# Fitting a minibinder to a CtsR family regulator

The surface this binder covers is largely helical: a patch of leucines and isoleucines bordered by polar and charged side chains. It belongs to a CtsR family transcriptional regulator from Synergistaceae, and the sequence here may be a single domain of that protein.

Target: MSASSLTSKIEEYIEQLLEENGSGAISLRRKDLAELFECVPSQINYVLRSKFAPENGFLVESQRGGHGYIRVVQLTFKNCDEEVTHIQDLIGSRTSEQESKRLLMNLQNRKLLSARERLLIEVALRSQDENGRALFDVSIHKREIMRAALLKKLLTSLALS

Starting design, a helical minibinder of 63 residues: NLLRIVKIAFVIYLTFGRLSDSLVKAAKSLSPEDYQEFRKWAYENAGDDEIELTDRLFEARDQ

Backbone model:
Amino acid sequence: MSASSLTSKIEEYIEQLLEENGSGAISLRRKDLAELFECVPSQINYVLRSKFAPENGFLVESQRGGHGYIRVVQLTFKNCDEEVTHIQDLIGSRTSEQESKRLLMNLQNRKLLSARERLLIEVALRSQDENGRALFDVSIHKREIMRAALLKKLLTSLALS
Amino acid sequence: NLLRIVKIAFVIYLTFGRLSDSLVKAAKSLSPEDYQEFRKWAYENAGDDEIELTDRLFEARDQ
């Protein structure tokens, strides 16, 4: 219970900071971490490379000339339930394809979505719908429920970013 | 950014026509500065067919 326990403690601390920061990104100094955990800087670098790698859903960026700061970014979607409840309540439990297209166009027209964002969301919604129908014979009613659920997640993710 | 979330929620409201208590509460929770920006933006972007829905939101918020 030595080096692996220390590695786990460092990992948990960084994860806690990410949870406490609602933006999914934090700035850290390698020196501060090494002092806090009374370890060598190479141990901090090991944790960053092995536990906070892109394959685990993270990006670590070094700031050149930034006084030893690194930036740890979580690449996965983060929900903030209270702030996004308004979007979820208004969309409701079911959405037709026509309703979703109208909403996305209205958002783009008011510059709340870019054209690229609208296109990607429409591709995602259409792909889910086609797969549900073609691969699993999902009824139109159930597909409308699926569409609403995905639309909520996509719009809330973009609203928080 | 609460203002961005409220703007998105407002467009959803305009699209479906269903006013919710949560949108009214969100509009009430904006800072005075953000509220004035939201109100100005909402009316500047409202088409003729959206004015009644826009009025309904701000009347509900002001209660």
């Amino acid at each position: 219970m030595s080096a692996s326990s220390l590695t786990s403690k460092i990992e948990e601390y960084i994860e806690q900071l990410l949870e406490e920061n609602g933006s999914g990104a934090i700035s850290l100094r390698r020196k501060d971490l090494a002092e806090l955990f009374e370890c060598v800087p190479s141990q901090i670098n090991y944790v960053l490379r092995s536990k906070f790698a892109p394959e685990n859903g993270f990006l670590v960026e070094s700031q050149r000339g930034g006084h030893g700061y690194i930036r740890v970014v979580q690449l996965t979607f983060k929900n903030c339930d209270e702030e996004v409840t308004h979007i979820q309540d208004l969309i409701g439990s079911r959405t037709s394809e026509q309703e979703s297209k109208r909403l996305l166009m209205n958002l783009q027209n008011r510059k709340l979505l870019s054209a690229r964002e609208r296109l990607l969301i429409e591709v995602a919604l259409r792909s889910q719908d086609e797969n549900g129908r073609a691969l699993f014979d999902v009824s139109i009613h159930k597909r409308e429920i699926m569409r609403a659920a995905l639309l909520k997640k996509l719009l809330t993710s973009l609203a928080l970013s | 950014n609460l203002l961005r979330i409220v703007k998105i929620a407002f467009v959803i409201y305009l699209t479906f026509g269903r006013l919710s208590d949560s949108l009214v509460k969100a509009a009430k929770s904006l800072s005075p500065e953000d509220y004035q920006e939201f109100r100005k933006w909402a009316y500047e972007n409202a088409g003729d067919d959206e004015i009644e829905l826009t009025d309904r939101l701000f009347e509900a918020r002001d209660q």

All structures and changes in binding here are computed, not measured. Each trial makes an edit to the incumbent, the best design so far, and is judged against it. Edits are always in the binder.

## Trial 1: I8F

Q: What does I8F, an aromatic ring in place of isoleucine in the binder's first helix, do?

A: It is predicted to boost binding. I8 rests against the target's I87, L107, L112 and A159. F8 gives up I87 but keeps the others and reaches L113 and L158, while binder I5 picks up target L160. The ring may fit this nonpolar patch better than isoleucine does. I8F joins the incumbent.

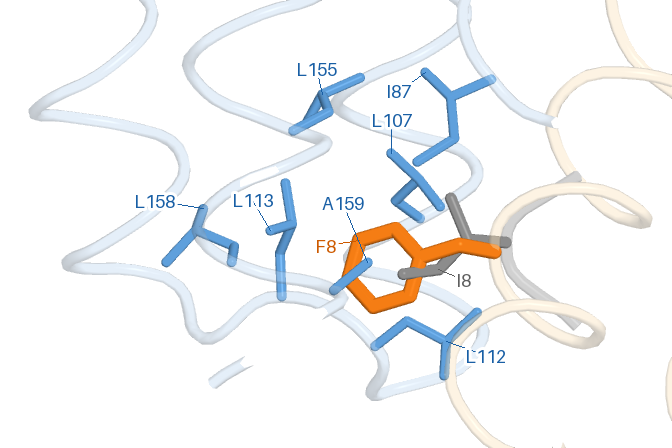
I8F near target I87, L107, L112, L113, L158 and A159, with the old side chain gray, the new one orange and target residues blue. In every panel, a dashed line is a polar contact in that particular model; the discussion ignores those that don't recur across predictions.

## Trial 2: Q36E

Q: Does adding a negative charge to the third helix with Q36E matter?

A: Predicted binding is essentially unchanged. Neither glutamine nor glutamate makes lasting contact with the target, so the charge probably has little to act on. The incumbent keeps Q36.

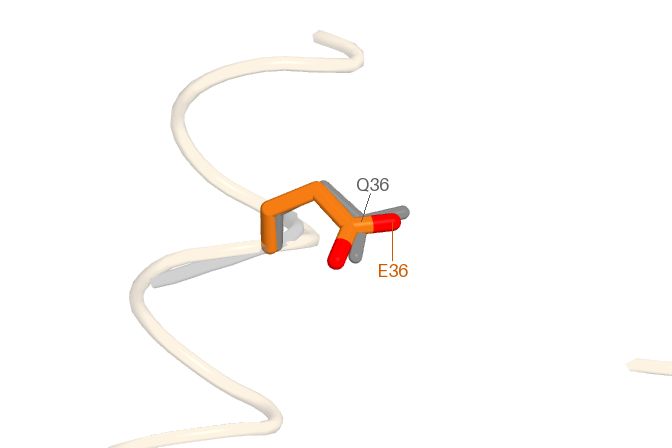
Q36E, with no target residue near enough to draw.

## Trial 3: T15L

Q: How does T15L, which makes a polar position in the first helix hydrophobic, fare?

A: It underperforms badly in silico. T15 lies against target R102 and L103, with a hydrogen bond to N106 and a backbone hydrogen bond to R102. Leucine retains the packing but neither bond, and binder I5 and F16 lose target E83 and E99, respectively. A small hydroxyl-bearing side chain seems better suited to this partly polar spot. T15 stays.

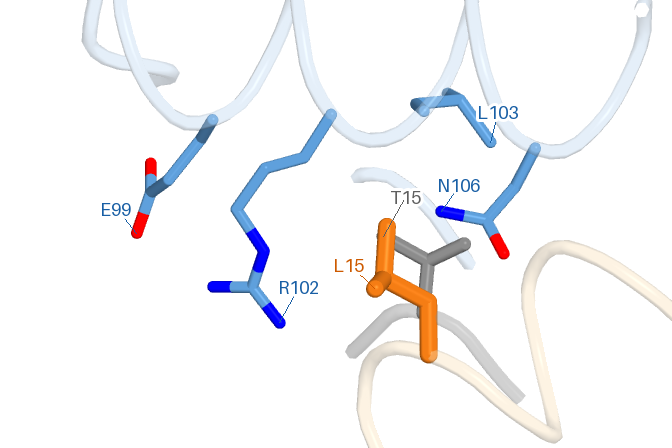
T15L beside target E99, R102, L103 and N106.

## Trial 4: F8W

Q: What follows when F8W enlarges the ring in the first helix?

A: The design comes out about level in the prediction. Tryptophan touches target L107, L112, L158 and A159 as phenylalanine does, and trades L113 for L155. Swapping one leucine neighbour for another apparently offers little, and F8 is retained.

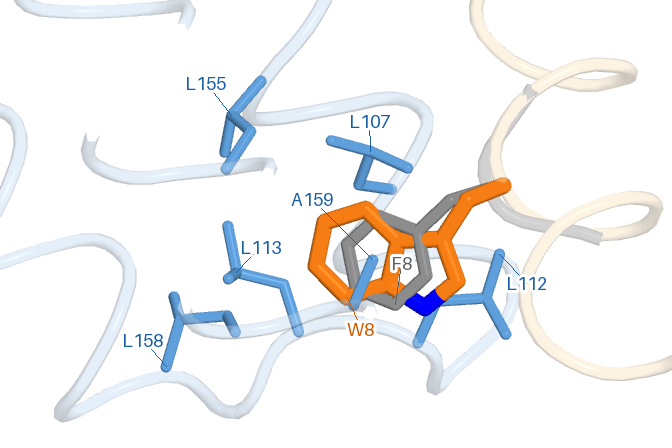
F8W among target L107, L112, L113, L155, L158 and A159.

## Trial 5: F8V

Q: And if F8V shrinks the same side chain?

A: Predicted binding is about the same. Valine keeps target L107 and L112 and regains I87, but no longer reaches L113, L158 or A159. The site appears to accept nonpolar residues of very different sizes, though the contacts do not explain why valine matches phenylalanine when isoleucine does not. F8 remains.

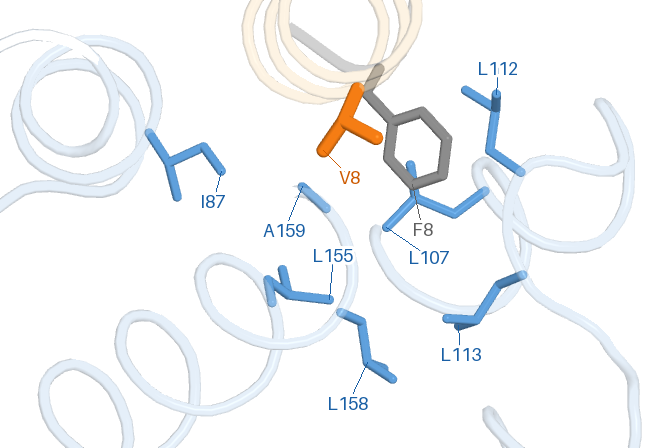
F8V with target I87, L107, L112, L113, L158 and A159.

## Trial 6: V11N

Q: What is the effect of V11N, a polar amide replacing valine in the first helix?

A: Predicted binding is sharply reduced. V11 nestles among target N106, L107, R110 and L112. The edited binder cannot be placed reliably on the target, so its contacts are unknown. One plausible cause is the cost of taking an amide out of water and putting it beside leucines. The edit is dropped.

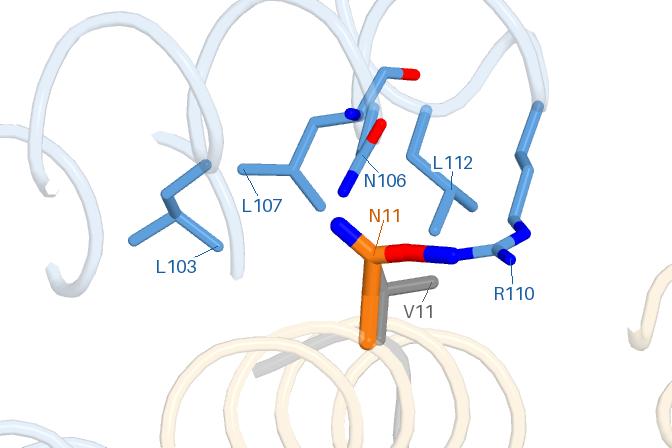
V11N with target L103, N106, L107, R110 and L112.

## Trial 7: F16Y

Q: F16Y adds a hydroxyl to a ring late in the first helix. What comes of it?

A: It outperforms the incumbent in silico. F16 contacts target I91, E99 and L103. Y16 keeps I91 and E99, leaves L103, and both touches and hydrogen-bonds to T95 in a target loop. Tyrosine probably suits this border by combining a packing surface with a polar tip. The incumbent is now I8F/F16Y.

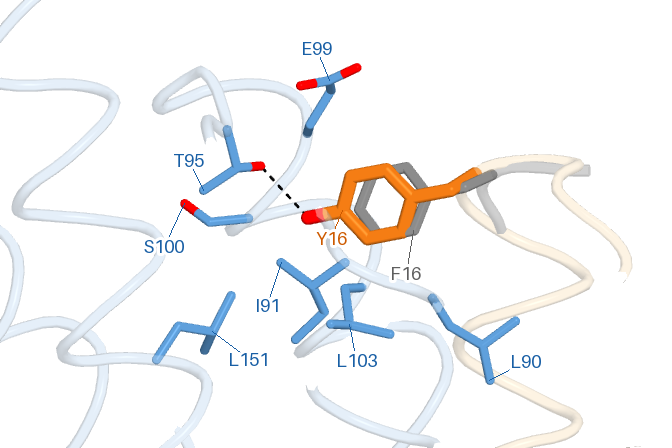
F16Y near target I91, T95, E99 and L103.

## Trial 8: L23F

Q: Does L23F, a bulkier hydrophobic residue in the second helix, change anything?

A: It roughly ties with the incumbent in silico. Either side chain leans on target L90, so the ring finds no new partner. Binder W41 loses its contact with target R110, at no evident net cost. L23 is kept.

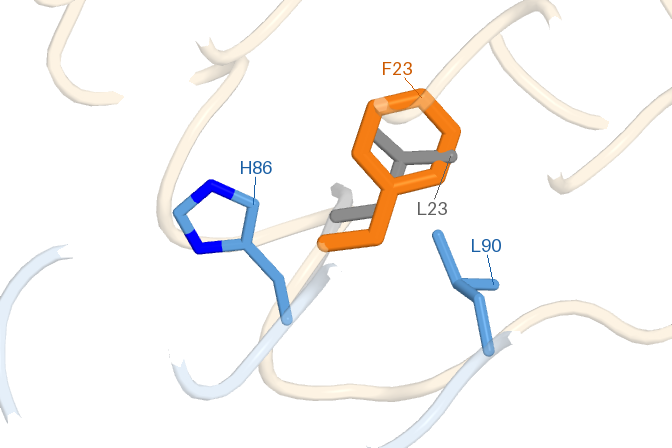
L23F next to target H86 and L90.

## Trial 9: R18E

Q: What happens when R18E reverses a charge in the loop after the first helix?

A: The design comes out far behind in the prediction. R18 hydrogen-bonds to the target backbone at L90 and I91, whereas glutamate only grazes L90. Binder Y16 also stops packing against target I91 and T95. Arginine likely donates its bonds to backbone carbonyls, which a carboxylate cannot do. R18 stays.

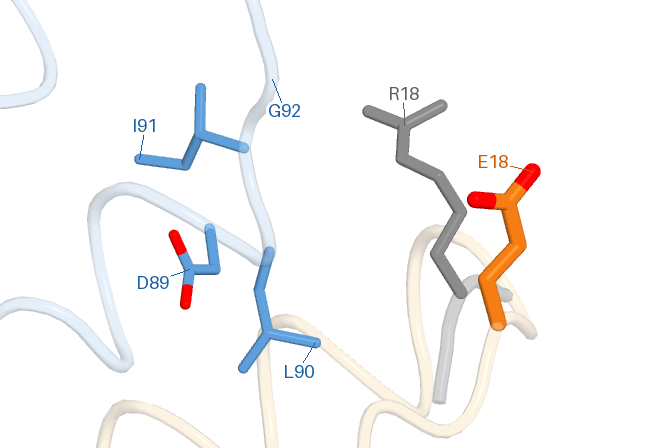
R18E beside target D89, L90, I91 and G92.

## Trial 10: I12H

Q: How does the first helix respond to the polar ring of I12H?

A: The edit is predicted to diminish binding greatly. I12 sits among target I87, L90, I91 and L103. Histidine keeps L90 and L103 and bonds to the L90 backbone, but loses both isoleucines, and contacts shift along the binder helix. The new hydrogen bond apparently cannot repay the disruption of a hydrophobic cluster. I12 is retained.

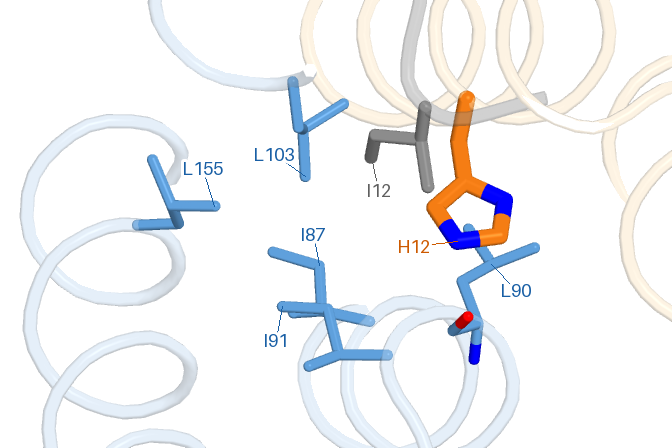
I12H among target I87, L90, I91, L103 and L155.

## Trial 11: Y16E

Q: Where does Y16E, exchanging this first-helix tyrosine for an acid, leave the design?

A: It comes out behind in the prediction. The packing against target I91, T95 and E99 and the bond to T95 give way to a faint touch on L90. Binder R18 also loses its bonds to the target backbone. Removing the ring probably hurts, and target E99 may repel the new charge. Y16 remains.

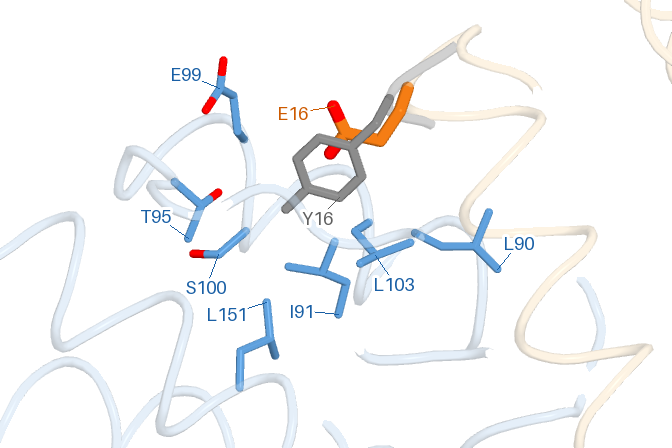
Y16E near target L90, I91, T95 and E99.

## Trial 12: R4Q

Q: What does R4Q do by removing a positive charge early in the first helix?

A: Predicted binding is reduced. R4 hydrogen-bonds to the target backbone at L158 and A159 and lies against A159. Glutamine bonds to both and to S161 too, but loses the packing. Arginine's length, or its charge near the end of the target chain, may matter more than an added bond. The incumbent keeps R4.

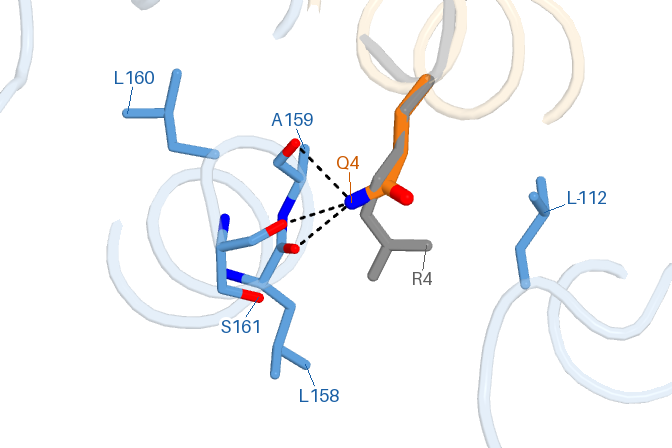
R4Q with target L112, L158, A159, L160 and S161.

## Trial 13: I5S

Q: How does I5S, a small polar residue replacing a first-helix isoleucine, compare?

A: It comes out ahead in the prediction. I5 touches target E83, A159 and L160, whereas serine meets H86 and hydrogen-bonds to it. Binder F8, A9 and Y13 gain contacts with target I87, H86 and L90, respectively, although some others lapse, including the backbone bond between binder S22 and target H86. The smaller side chain may let the helix settle more favorably. The incumbent becomes I5S/I8F/F16Y.

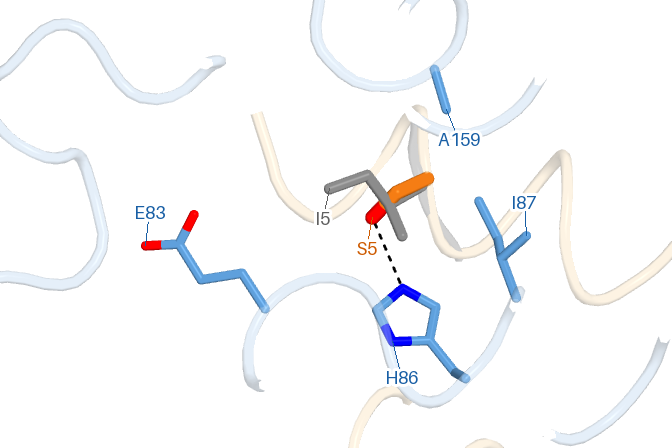
I5S near target E83, H86, I87 and A159, with the old binder overlaid on the new pose.

## Trial 14: Y13E

Q: What results from Y13E, which turns an aromatic residue in the first helix into an acid?

A: Predicted binding is much reduced. Glutamate still touches target L90, as tyrosine does, but binder S5 loses target H86 and F8 loses I87, while binder W41 and A42 gain contacts with target R110. This suggests that a charge is poorly tolerated beside L90 and shifts the binder's seating. The edit is discarded.

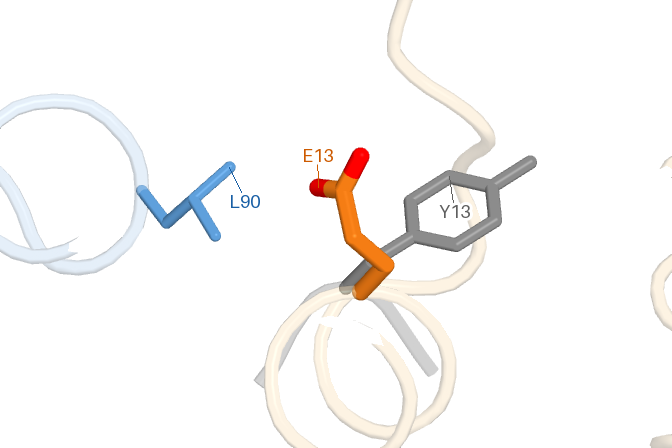
Y13E beside target L90.

## Trial 15: A26L

Q: A26L lengthens a short side chain in the second helix. How does it do?

A: It underperforms in silico. Like alanine, leucine contacts target H86, but binder S5 now leaves that histidine and bonds to the backbone of target A159. Binder Y16 gains packing on target T95 and L103, evidently too little to compensate. The extra bulk may crowd the area around H86. A26 stays.

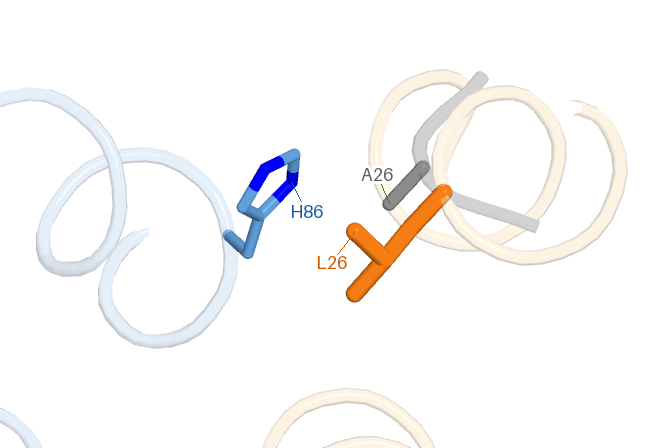
A26L next to target H86.

## Trial 16: F8N

Q: What if F8N puts a small amide at this first-helix position?

A: It is predicted to diminish binding severely. F8 now spans target I87, L107, L112, L113, L158 and A159, while asparagine merely brushes L107 and L112. Binder R4 also loses its bond to target L158. Since the similarly small valine is tolerated in an earlier incumbent, polarity is a likelier cause than size. F8 is kept.

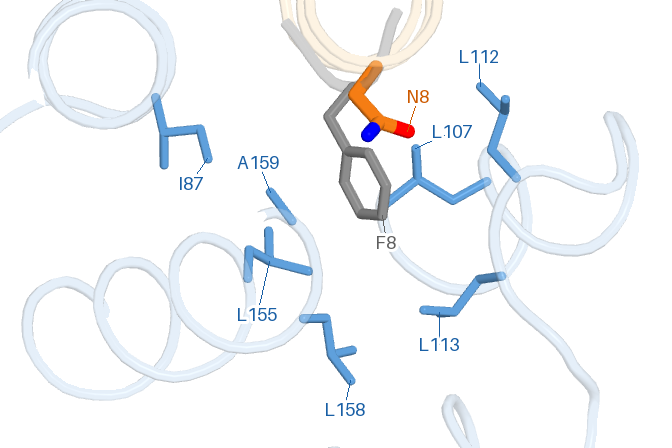
F8N among target I87, L107, L112, L113, L158 and A159.

## Trial 17: Y13V

Q: Does Y13V, a small nonpolar replacement for tyrosine in the first helix, make a difference?

A: Yes, it comes out behind in the prediction. Valine preserves the contact with target L90, but binder L23 moves from L90 to H86, and binder Y16 and S22 lose hydrogen bonds to target T95 and T85, respectively. With Y13E, this suggests that tyrosine's bulk supports the surrounding interface and that a charge does further harm. Y13 remains.

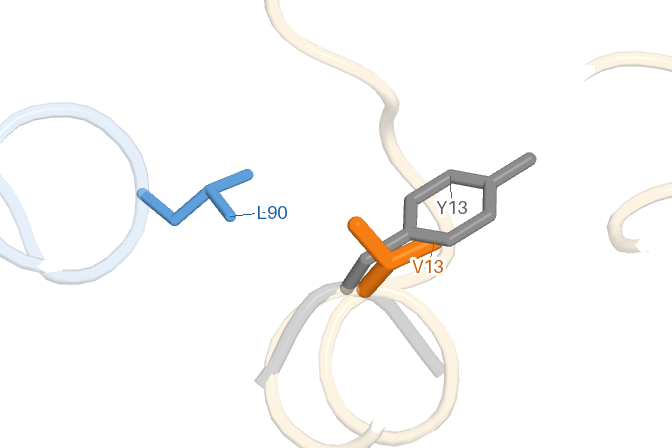
Y13V beside target L90.

## Trial 18: R18L

Q: How does R18L, which makes the loop arginine hydrophobic, turn out?

A: Predicted binding is reduced. Leucine's side chain cannot form arginine's hydrogen bonds to the target backbone at L90 and I91, and it hardly reaches L90. The setback is milder than with glutamate, perhaps because leucine removes a donor without also bringing negative charge near the carbonyls. The incumbent stands.

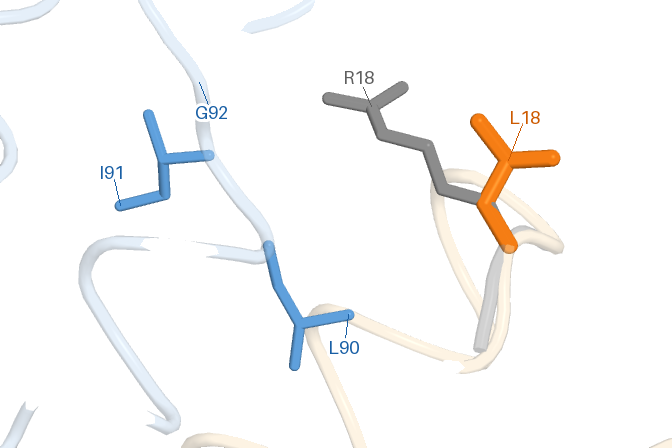
R18L near target L90, I91 and G92.

## The best design

The best design overall carries I5S/I8F/F16Y. It far outperforms the starting design in silico, and its interface is predicted with confidence.

Final sequence: NLLRSVKFAFVIYLTYGRLSDSLVKAAKSLSPEDYQEFRKWAYENAGDDEIELTDRLFEARDQ

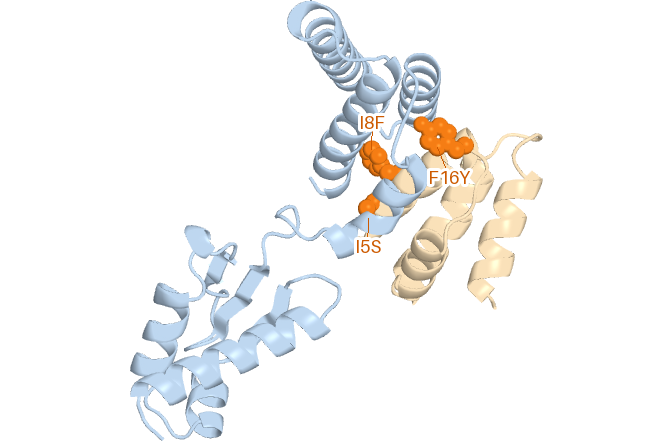
The whole final complex, with the target pale blue, the binder pale orange and the side chains of I5S/I8F/F16Y as orange spheres.

## What this target wants from a binder

The predictions favor a first helix that lays nonpolar side chains on the target's leucines and isoleucines. Binder positions 8, 11 and 12 form this core, and the polar residue tried at each causes a large predicted loss. Position 8 is flexible about size, with phenylalanine, tryptophan and valine faring alike, although isoleucine trails phenylalanine. At position 13, beside target L90, tyrosine is preferred to valine and especially to glutamate.

Around the core, the predictions favor well-placed hydrogen bonds. Binder S5 pairs with target H86, T15 with target N106, and Y16 with target T95. Arginines at binder positions 4 and 18 hold the target's backbone at either end of the helix. Position 26, next to target H86, does better as alanine than as leucine.

The edits to avoid, by these predictions, are polar groups in the core, acids at binder positions 13, 16 and 18, and leucine in place of the hydrogen-bonding side chains at 15 and 18.